# Fitting an antibody to a bacterial FERM domain-containing protein

How can a binder grip a surface crowded with charges of both signs? This site on a bacterial FERM domain-containing protein mixes arginines and glutamates with a few leucines. Its charged groups are comfortable in water, so an antibody Fv that covers them must offer something in exchange.

Target sequence: MTRTESLRVQRYLREKFGNEEFLVKERRPSDGTAEVLLGDEFMGVVYRDEDEGEISFAFHMTILDMDLPEMS

Starting Fv: VH: EVQLVQSGAEVKKPGSSVKVSCKASGGSFRSSVSSWVRQAPGQGLEWMGAIILSRGTTNYAQKFQGRVTITADESTSTAYMELSSLRSEDTAVYYCARYYLIKYPSSYWGQGTLVTVSS VL: NFMLTQPHSVSESPGKTVTISCTRSSGSILDGVVQWYQQRPGSAPTTVIYEDSMRPSGVPDRFSGSIDSSSNSASLTISGLKTEDEADYYCQSADYSYTYGVFGGGTKLTVL

In silico complex, binder last:
Amino acid sequence: MTRTESLRVQRYLREKFGNEEFLVKERRPSDGTAEVLLGDEFMGVVYRDEDEGEISFAFHMTILDMDLPEMS
Amino acid sequence: EVQLVQSGAEVKKPGSSVKVSCKASGGSFRSSVSSWVRQAPGQGLEWMGAIILSRGTTNYAQKFQGRVTITADESTSTAYMELSSLRSEDTAVYYCARYYLIKYPSSYWGQGTLVTVSS
Amino acid sequence: NFMLTQPHSVSESPGKTVTISCTRSSGSILDGVVQWYQQRPGSAPTTVIYEDSMRPSGVPDRFSGSIDSSSNSASLTISGLKTEDEADYYCQSADYSYTYGVFGGGTKLTVL
Repeated sequence: MTRTESLRVQRYLREKFGNEEFLVKERRPSDGTAEVLLGDEFMGVVYRDEDEGEISFAFHMTILDMDLPEMS
Repeated sequence: EVQLVQSGAEVKKPGSSVKVSCKASGGSFRSSVSSWVRQAPGQGLEWMGAIILSRGTTNYAQKFQGRVTITADESTSTAYMELSSLRSEDTAVYYCARYYLIKYPSSYWGQGTLVTVSS
Repeated sequence: NFMLTQPHSVSESPGKTVTISCTRSSGSILDGVVQWYQQRPGSAPTTVIYEDSMRPSGVPDRFSGSIDSSSNSASLTISGLKTEDEADYYCQSADYSYTYGVFGGGTKLTVL
């Protein structure tokens, strides 16, 4: 992930979800990924994928069972 | 298109206060941050503070802490900057800038308001 | 905190290319996003570059912005210089949510 790609994904997420608190920060040193935050909260990782010359960006969010609300 | 219109020039005496308004047309009020920047004659741009319009929270430059108050009125899409205890070195053009974070991301500037502090 | 250092002035002939530097004194230039503002005499600033390299609508593509992490700097490049480009240029580094920002000292561009 380049910095320009990270900033473009950030703008997309803000518009798509209507939430200005999304941040997309490339990792340093670069490992090809960027972190996605909502405010101060880590939400997941985005990485650039290329298949048959087509570029995409995959956002992966892991939701831990322990974080799910309890059902009564 | 976003346009910012500021209130007119003011002449003030030392020790008094000034309140400058900045009305935005276009853009989303809540998805923006209203900043205030001043420029003394022949000098560069100096950041004074901002209000985060989605939350109503403020952030002020340390130099102005205790003298500046930034507020906003969503119903009129207007931000305000009040500077108290004016001194002659506060003579400057005061600009509002509005930063949009979702639609039309960019910063937009008002026309400036000359505040002259003289005895 | 940090400062942004710009050259005091630059000059170049019409049709040529000029680059204005903006060097961050401490911390990484990558810790914020960089804007470039043009200010003509007697006028309010206008945005020519936001978020490092993006042009607002109506800004010609001869204006370009870039970041260089190895020199800890941002650059504004203006190609095909026109006399109307004669102005003061300011860089600004803001946090990613624009809640605070630092201005460079400004650069006077003269087009000879």

All structures and outcomes here come from computation, and none was measured in a laboratory. Binder residues carry H: for the heavy chain or L: for the light chain and are numbered sequentially along each. Unprefixed residues belong to the target. Each mutant is made from, and compared with, the working design, the best so far.

## The light chain and the arginine-rich face

Problem: What does H:Pro105Tyr + L:Tyr96Phe do to the starting design?

Solution: The mutant ranks about the same and is not kept. In CDR-H3, H:Tyr105 lies against Arg11, as proline does, and adds a hydrogen bond to Glu15. In CDR-L3, removing the hydroxyl of L:Tyr96 turns its hydrogen bond to Arg3 into packing, while the Leu7 contact and backbone hydrogen bond to Arg14 persist. The changes may offset each other, or both may matter little.

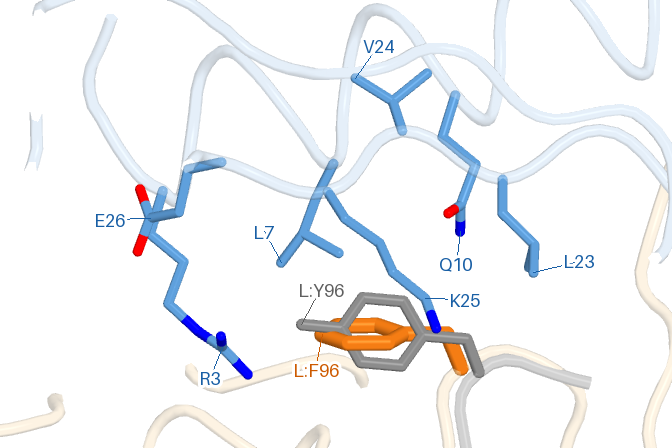
L:Tyr96Phe, with the old side chain gray, the new one orange, and target residues including Arg3 and Leu7 blue. In every panel, a dashed line is a polar contact in that particular model; only those that persist from model to model count as bonds in the text.

Problem: How does H:Tyr104Glu + L:Ser28Asn fare?

Solution: The prediction is essentially level, so the working design stays. Neither side chain at H:104 engages the target steadily. In CDR-L1, the hydrogen bond from L:Ser28 to Arg28 dwindles to a glancing contact, and elsewhere H:Pro105 leaves Arg11. Both interactions seem dispensable here.

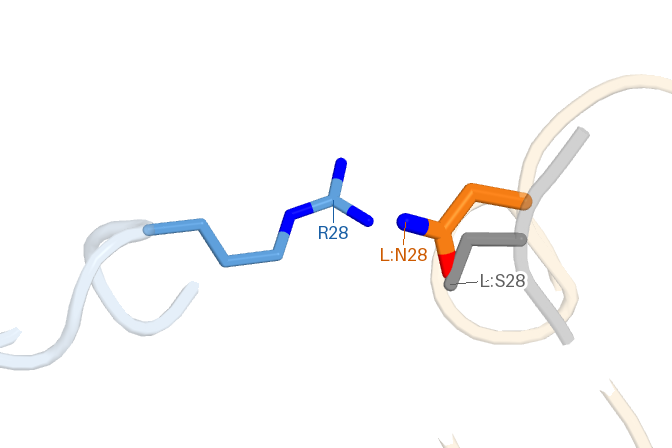
L:Ser28Asn beside target Arg28.

Problem: What follows from L:Tyr50Glu + L:Glu51Asn?

Solution: The mutant ranks lower and is dropped. Framework residue L:Tyr50 only grazes Arg11, whereas L:Glu51 in CDR-L2 forms a salt bridge with it. The mutant cannot be placed reliably, so its contacts are unknown. Plausibly, neutral asparagine forfeits the charge pairing and a glutamate next door cannot replace it.

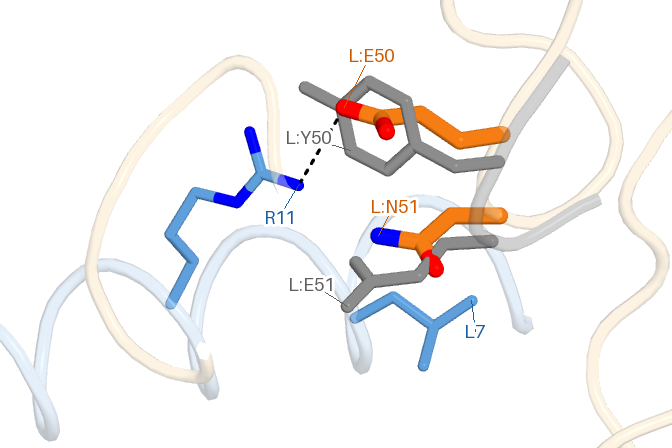
L:Tyr50Glu + L:Glu51Asn with target Leu7 and Arg11.

Problem: Where does L:Asp31Lys + L:Tyr96Gln rank?

Solution: It roughly ties with the working design, which stays. Lysine replaces the salt bridge to Arg28 with a nearby like charge, and the contacts of L:Ser28 with Arg28 and, through packing, L:Asp52 with Arg3 disappear. L:Gln96 gives up Arg3 but keeps Leu7 and Arg14, adding hydrogen bonds to Gln10 and the Val24 backbone. These may compensate for the repulsion.

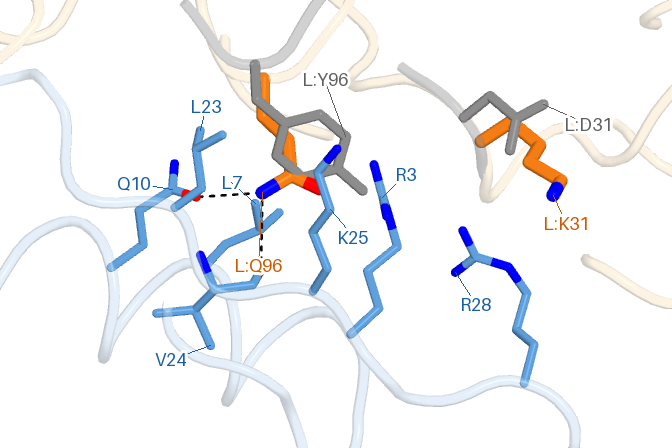
L:Asp31Lys + L:Tyr96Gln among target residues including Gln10, Val24 and Arg28.

Problem: What is the effect of H:Ser54Asn + L:Leu30Val + L:Tyr96Ser?

Solution: A large predicted loss rules it out. In the working design, H:Ser54 hydrogen-bonds to Glu20, L:Leu30 rests against Arg3 and Arg28, and L:Tyr96 reaches Arg3, Leu7 and Arg14. No dependable mutant structure emerges. The shorter light-chain side chains may leave gaps, but no single substitution can be blamed.

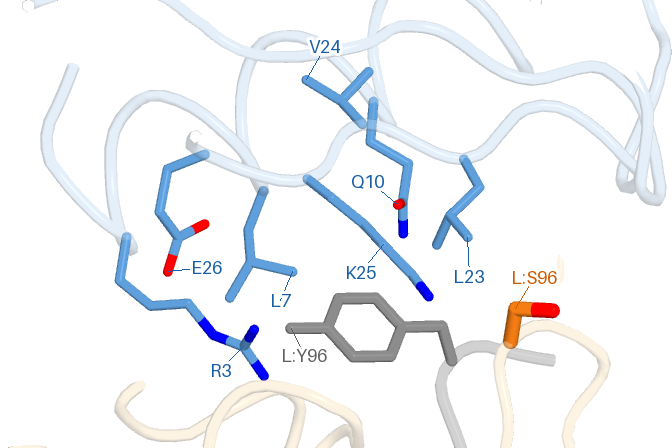
L:Tyr96Ser with nearby target residues including Arg3, Leu7 and Leu23.

Problem: How does H:Lys103Arg + L:Asp31Tyr + L:Met54Glu compare?

Solution: It comes out far behind in the prediction and is discarded. Beforehand, H:Lys103 skims Glu15, L:Asp31 pairs with Arg28, and L:Met54 has no stable partner. The new arrangement is uncertain. Losing the salt bridge seems an incomplete explanation, since the mutant carrying L:Lys31 loses it too and holds level.

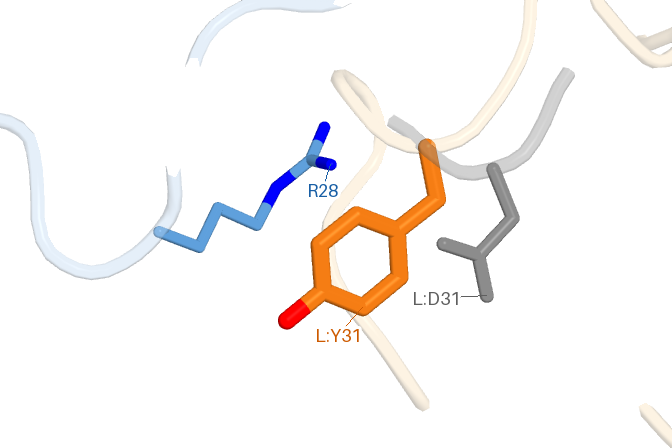
L:Asp31Tyr next to target Arg28.

## The heavy chain and the Glu20 loop

Problem: What happens with H:Ile102Leu + L:Tyr50Ile?

Solution: The ranking hardly moves, and neither substitution is kept. H:Ile102 nestles against Arg14, Glu15, Gly18, Asn19 and Glu20, and the similarly sized leucine retains all but Glu15. L:Ile50 loses a marginal Arg11 contact. That tolerance hints that the earlier loss with L:Tyr50Glu + L:Glu51Asn involves charge more than the missing ring.

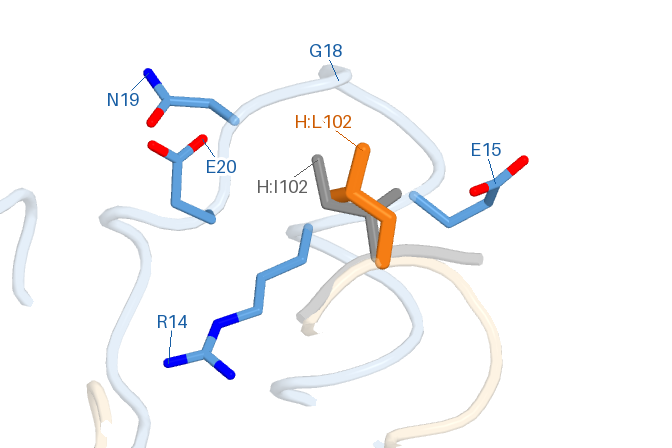
H:Ile102Leu with target Arg14, Glu15, Gly18, Asn19 and Glu20.

Problem: What comes of H:Ser31Asn + H:Ile52Arg + H:Leu101Phe?

Solution: The mutant ranks higher and becomes the working design. Previously idle positions now reach the acidic loop: H:Asn31 in CDR-H1 hydrogen-bonds to Glu20, and H:Arg52 in CDR-H2 forms salt bridges with Glu20 and Glu21. H:Phe101 preserves leucine's packing against Glu20 and gains a backbone hydrogen bond to Arg11.

H:Tyr99 and H:Ile102 also gain hydrogen bonds to Arg11, while L:Asp52 shifts its packing from Arg3 to Leu7 and L:Tyr96 releases Leu7 and Arg14. A positive side chain among glutamates is an attractive explanation, but the credit belongs to the set.

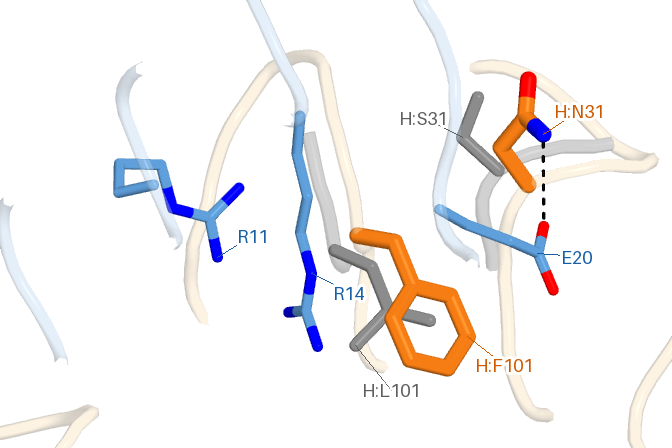
H:Ser31Asn + H:Leu101Phe with target Arg11, Arg14 and Glu20.

## CDR-H1 and the light-chain rim

Problem: How does the prediction respond to H:Arg30His + L:Ser53Leu?

Solution: This mutant ranks far worse and is set aside. Histidine loses arginine's faint contact with Glu20, while leucine settles against Thr4, which serine only brushes. L:Glu51 gains a salt bridge to Arg14, but H:Ile102 loses its backbone hydrogen bond to Arg11, and L:Met54 loses a contact it now has with Arg8. The bulkier leucine may shift the interface unfavorably.

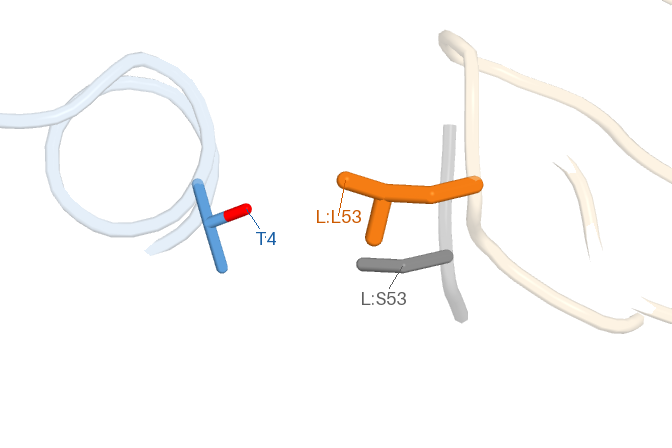
L:Ser53Leu beside target Thr4.

Problem: Where does H:Arg30Ser + L:Tyr100Asp land?

Solution: It comes out ahead in the prediction, and both substitutions carry forward. H:Ser30 gives up the faint Glu20 contact, and L:100 has no lasting target contact as either tyrosine or aspartate. The contacts do not explain this gain.

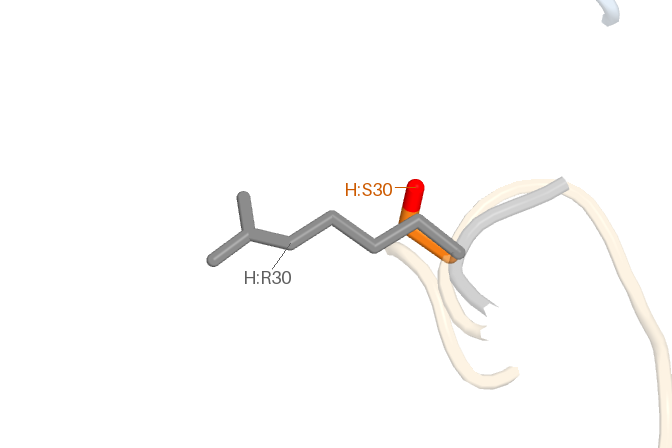
H:Arg30Ser, with no target residue near enough to draw.

Problem: What does H:Ser32Ala + L:Met54Trp do?

Solution: It brings a large predicted loss and is not kept. Alanine loses serine's slight touch on Glu20, and tryptophan lies against Arg8 as methionine does. L:Tyr96 regains its backbone hydrogen bond to Arg14, but H:Arg52 loses its salt bridge to Glu21, which may contribute to the drop.

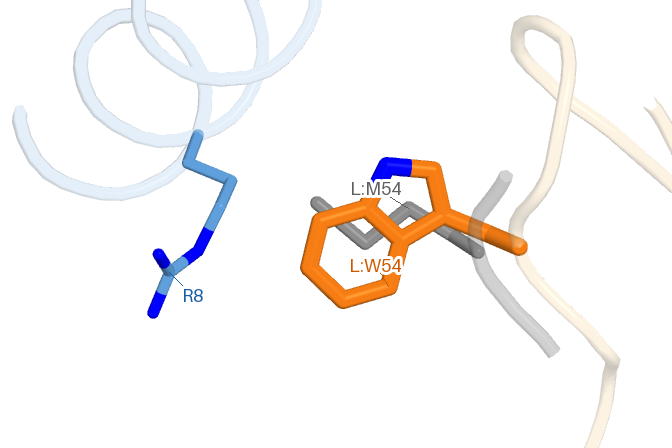
L:Met54Trp beside target Arg8.

Problem: How does H:Ser30Arg + H:Asn31Thr + H:Phe101Leu fare?

Solution: It ranks far lower, leaving the working design in place. H:Arg30 and H:Thr31 only graze Glu20, so asparagine's hydrogen bond is gone. Leucine keeps Arg11 and Glu20 but trades phenylalanine's current packing against Arg14 for a backbone hydrogen bond, and H:Tyr99 loses its bond to Arg11. The result supports the earlier substitutions at these positions as a group.

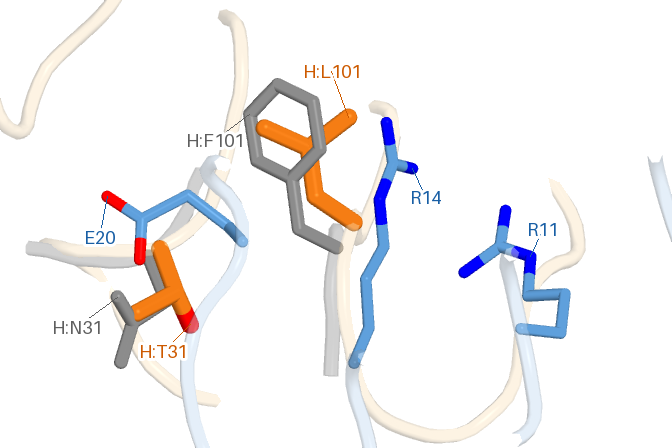
H:Asn31Thr + H:Phe101Leu with target Arg11, Arg14 and Glu20.

## Loops of both chains around Arg3 and Glu21

Problem: What results from H:Phe101Gln + L:Ile29Gln + L:Leu30Arg?

Solution: The mutant falls far behind in the prediction and is dropped. It removes the ring lying against Arg14 and Glu20, an isoleucine skimming Arg3, and the leucine contacting Arg3 and Arg28. Its own structure is too uncertain to read. Arginine could repel those target arginines, though the earlier loss involving L:Val30 suggests that leucine's shape may matter too.

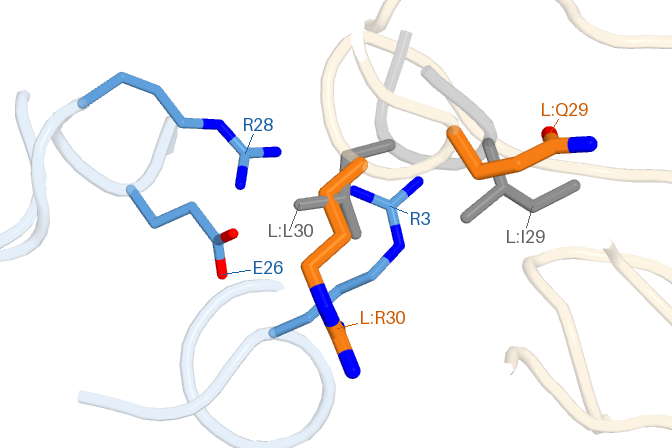
L:Ile29Gln + L:Leu30Arg with target Arg3, Glu26 and Arg28.

Problem: How does L:Ser53Thr + L:Ser97Phe compare?

Solution: A predicted gain makes this the working design. Threonine, like serine, only brushes Thr4. L:Phe97 reaches Glu21 and Leu23, where serine makes no steady contact. Neighboring L:Tyr96 recovers Leu7 and its backbone hydrogen bond to Arg14, while H:Ile102 leaves Glu20. Covering nonpolar Leu23 with a ring is the likelier cause, although it is not tested alone.

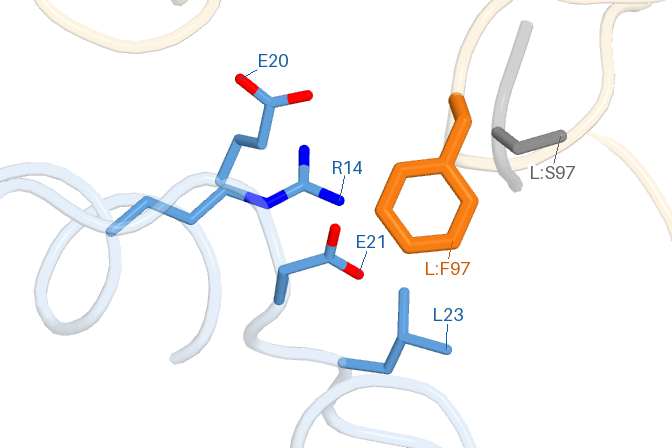
L:Ser97Phe with target Arg14, Glu20, Glu21 and Leu23.

Problem: What is the effect of H:Arg55Leu + L:Tyr96Asn?

Solution: The prediction shows no clear change, so the working design stands. Leucine cannot keep arginine's salt bridge to Glu21. Asparagine retains Arg14 and Leu23 but loses tyrosine's contacts with Arg3, Leu7 and Lys25, and L:Asp52 stops pairing with Arg3. Why these losses cost so little is not evident from the contacts.

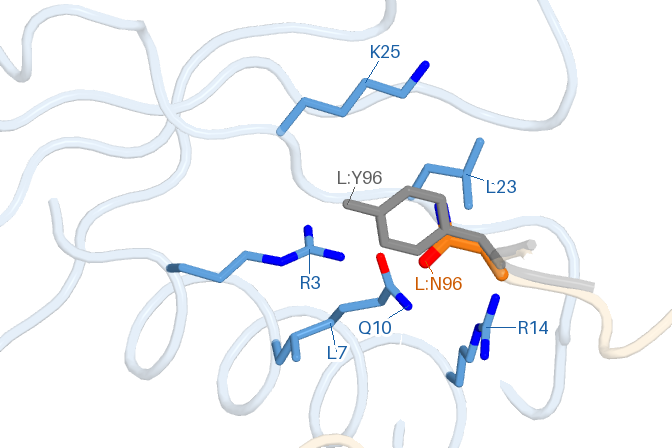
L:Tyr96Asn among target residues including Arg3, Leu7, Arg14 and Leu23.

Problem: Where does H:Ser54Lys + L:Ile29Met rank?

Solution: It ranks worse and is not adopted. Despite its complementary charge, lysine only grazes Glu20, where serine makes a hydrogen bond. Methionine loses isoleucine's marginal Arg3 contact. Packing by H:Ile102 against Glu20 and L:Val33 against Leu7 returns without rescuing the mutant. A small donor may simply fit H:54 better.

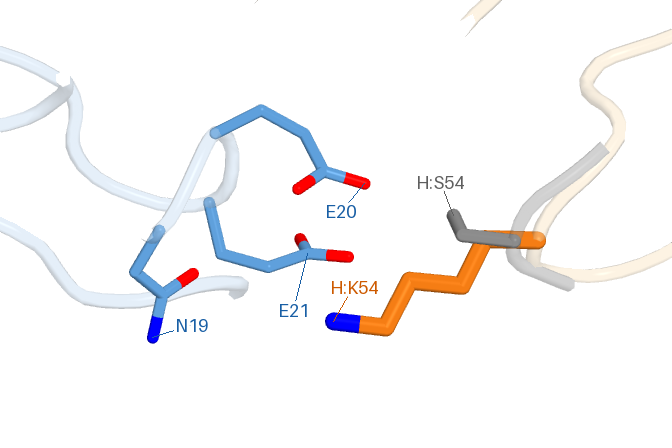
H:Ser54Lys with target Asn19, Glu20 and Glu21.

## The whole interface

The best design overall carries H:Arg30Ser + H:Ser31Asn + H:Ile52Arg + H:Leu101Phe + L:Ser53Thr + L:Ser97Phe + L:Tyr100Asp. It ranks far higher than the start, and its interface is predicted with moderate confidence.

Final Fv: VH: EVQLVQSGAEVKKPGSSVKVSCKASGGSFSNSVSSWVRQAPGQGLEWMGAIRLSRGTTNYAQKFQGRVTITADESTSTAYMELSSLRSEDTAVYYCARYYFIKYPSSYWGQGTLVTVSS VL: NFMLTQPHSVSESPGKTVTISCTRSSGSILDGVVQWYQQRPGSAPTTVIYEDTMRPSGVPDRFSGSIDSSSNSASLTISGLKTEDEADYYCQSADYFYTDGVFGGGTKLTVL

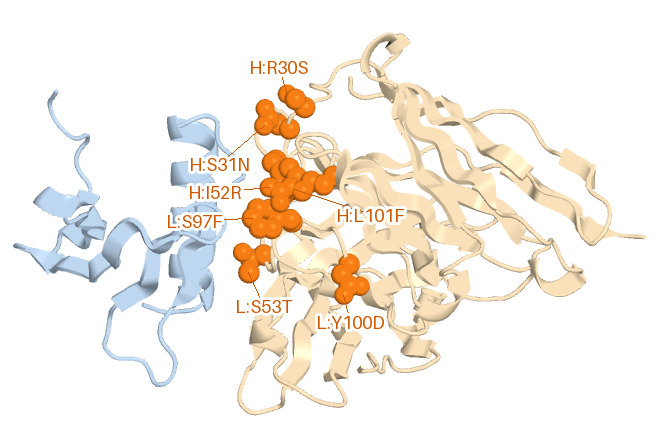
The final complex, with the target pale blue, the binder pale orange, and side chains that differ from the start as orange spheres.

Because every mutant combines substitutions, preferences at single positions are inferences. Around Glu20 and Glu21, the predictions favor hydrogen-bond donors and well-placed positive charge: H:Asn31, H:Ser54 and H:Arg52. Facing Arg11, they favor acidic L:Glu51 and a hydrogen bond from H:Tyr99. Nonpolar side chains complete the fit, with H:Phe101 against Glu20, isoleucine or leucine at H:102 against Arg14, L:Leu30 against Arg3 and Arg28, and L:Phe97 over Leu23.

Some contacts look negotiable: mutants lacking the salt bridge of L:Asp31 or H:Arg55 hold level, as do those with phenylalanine, glutamine or asparagine at L:96. The predictions disfavor combinations that replace L:Leu30, H:Ser54 or L:Met54, neutralize L:Glu51, or put a bulky leucine at L:53.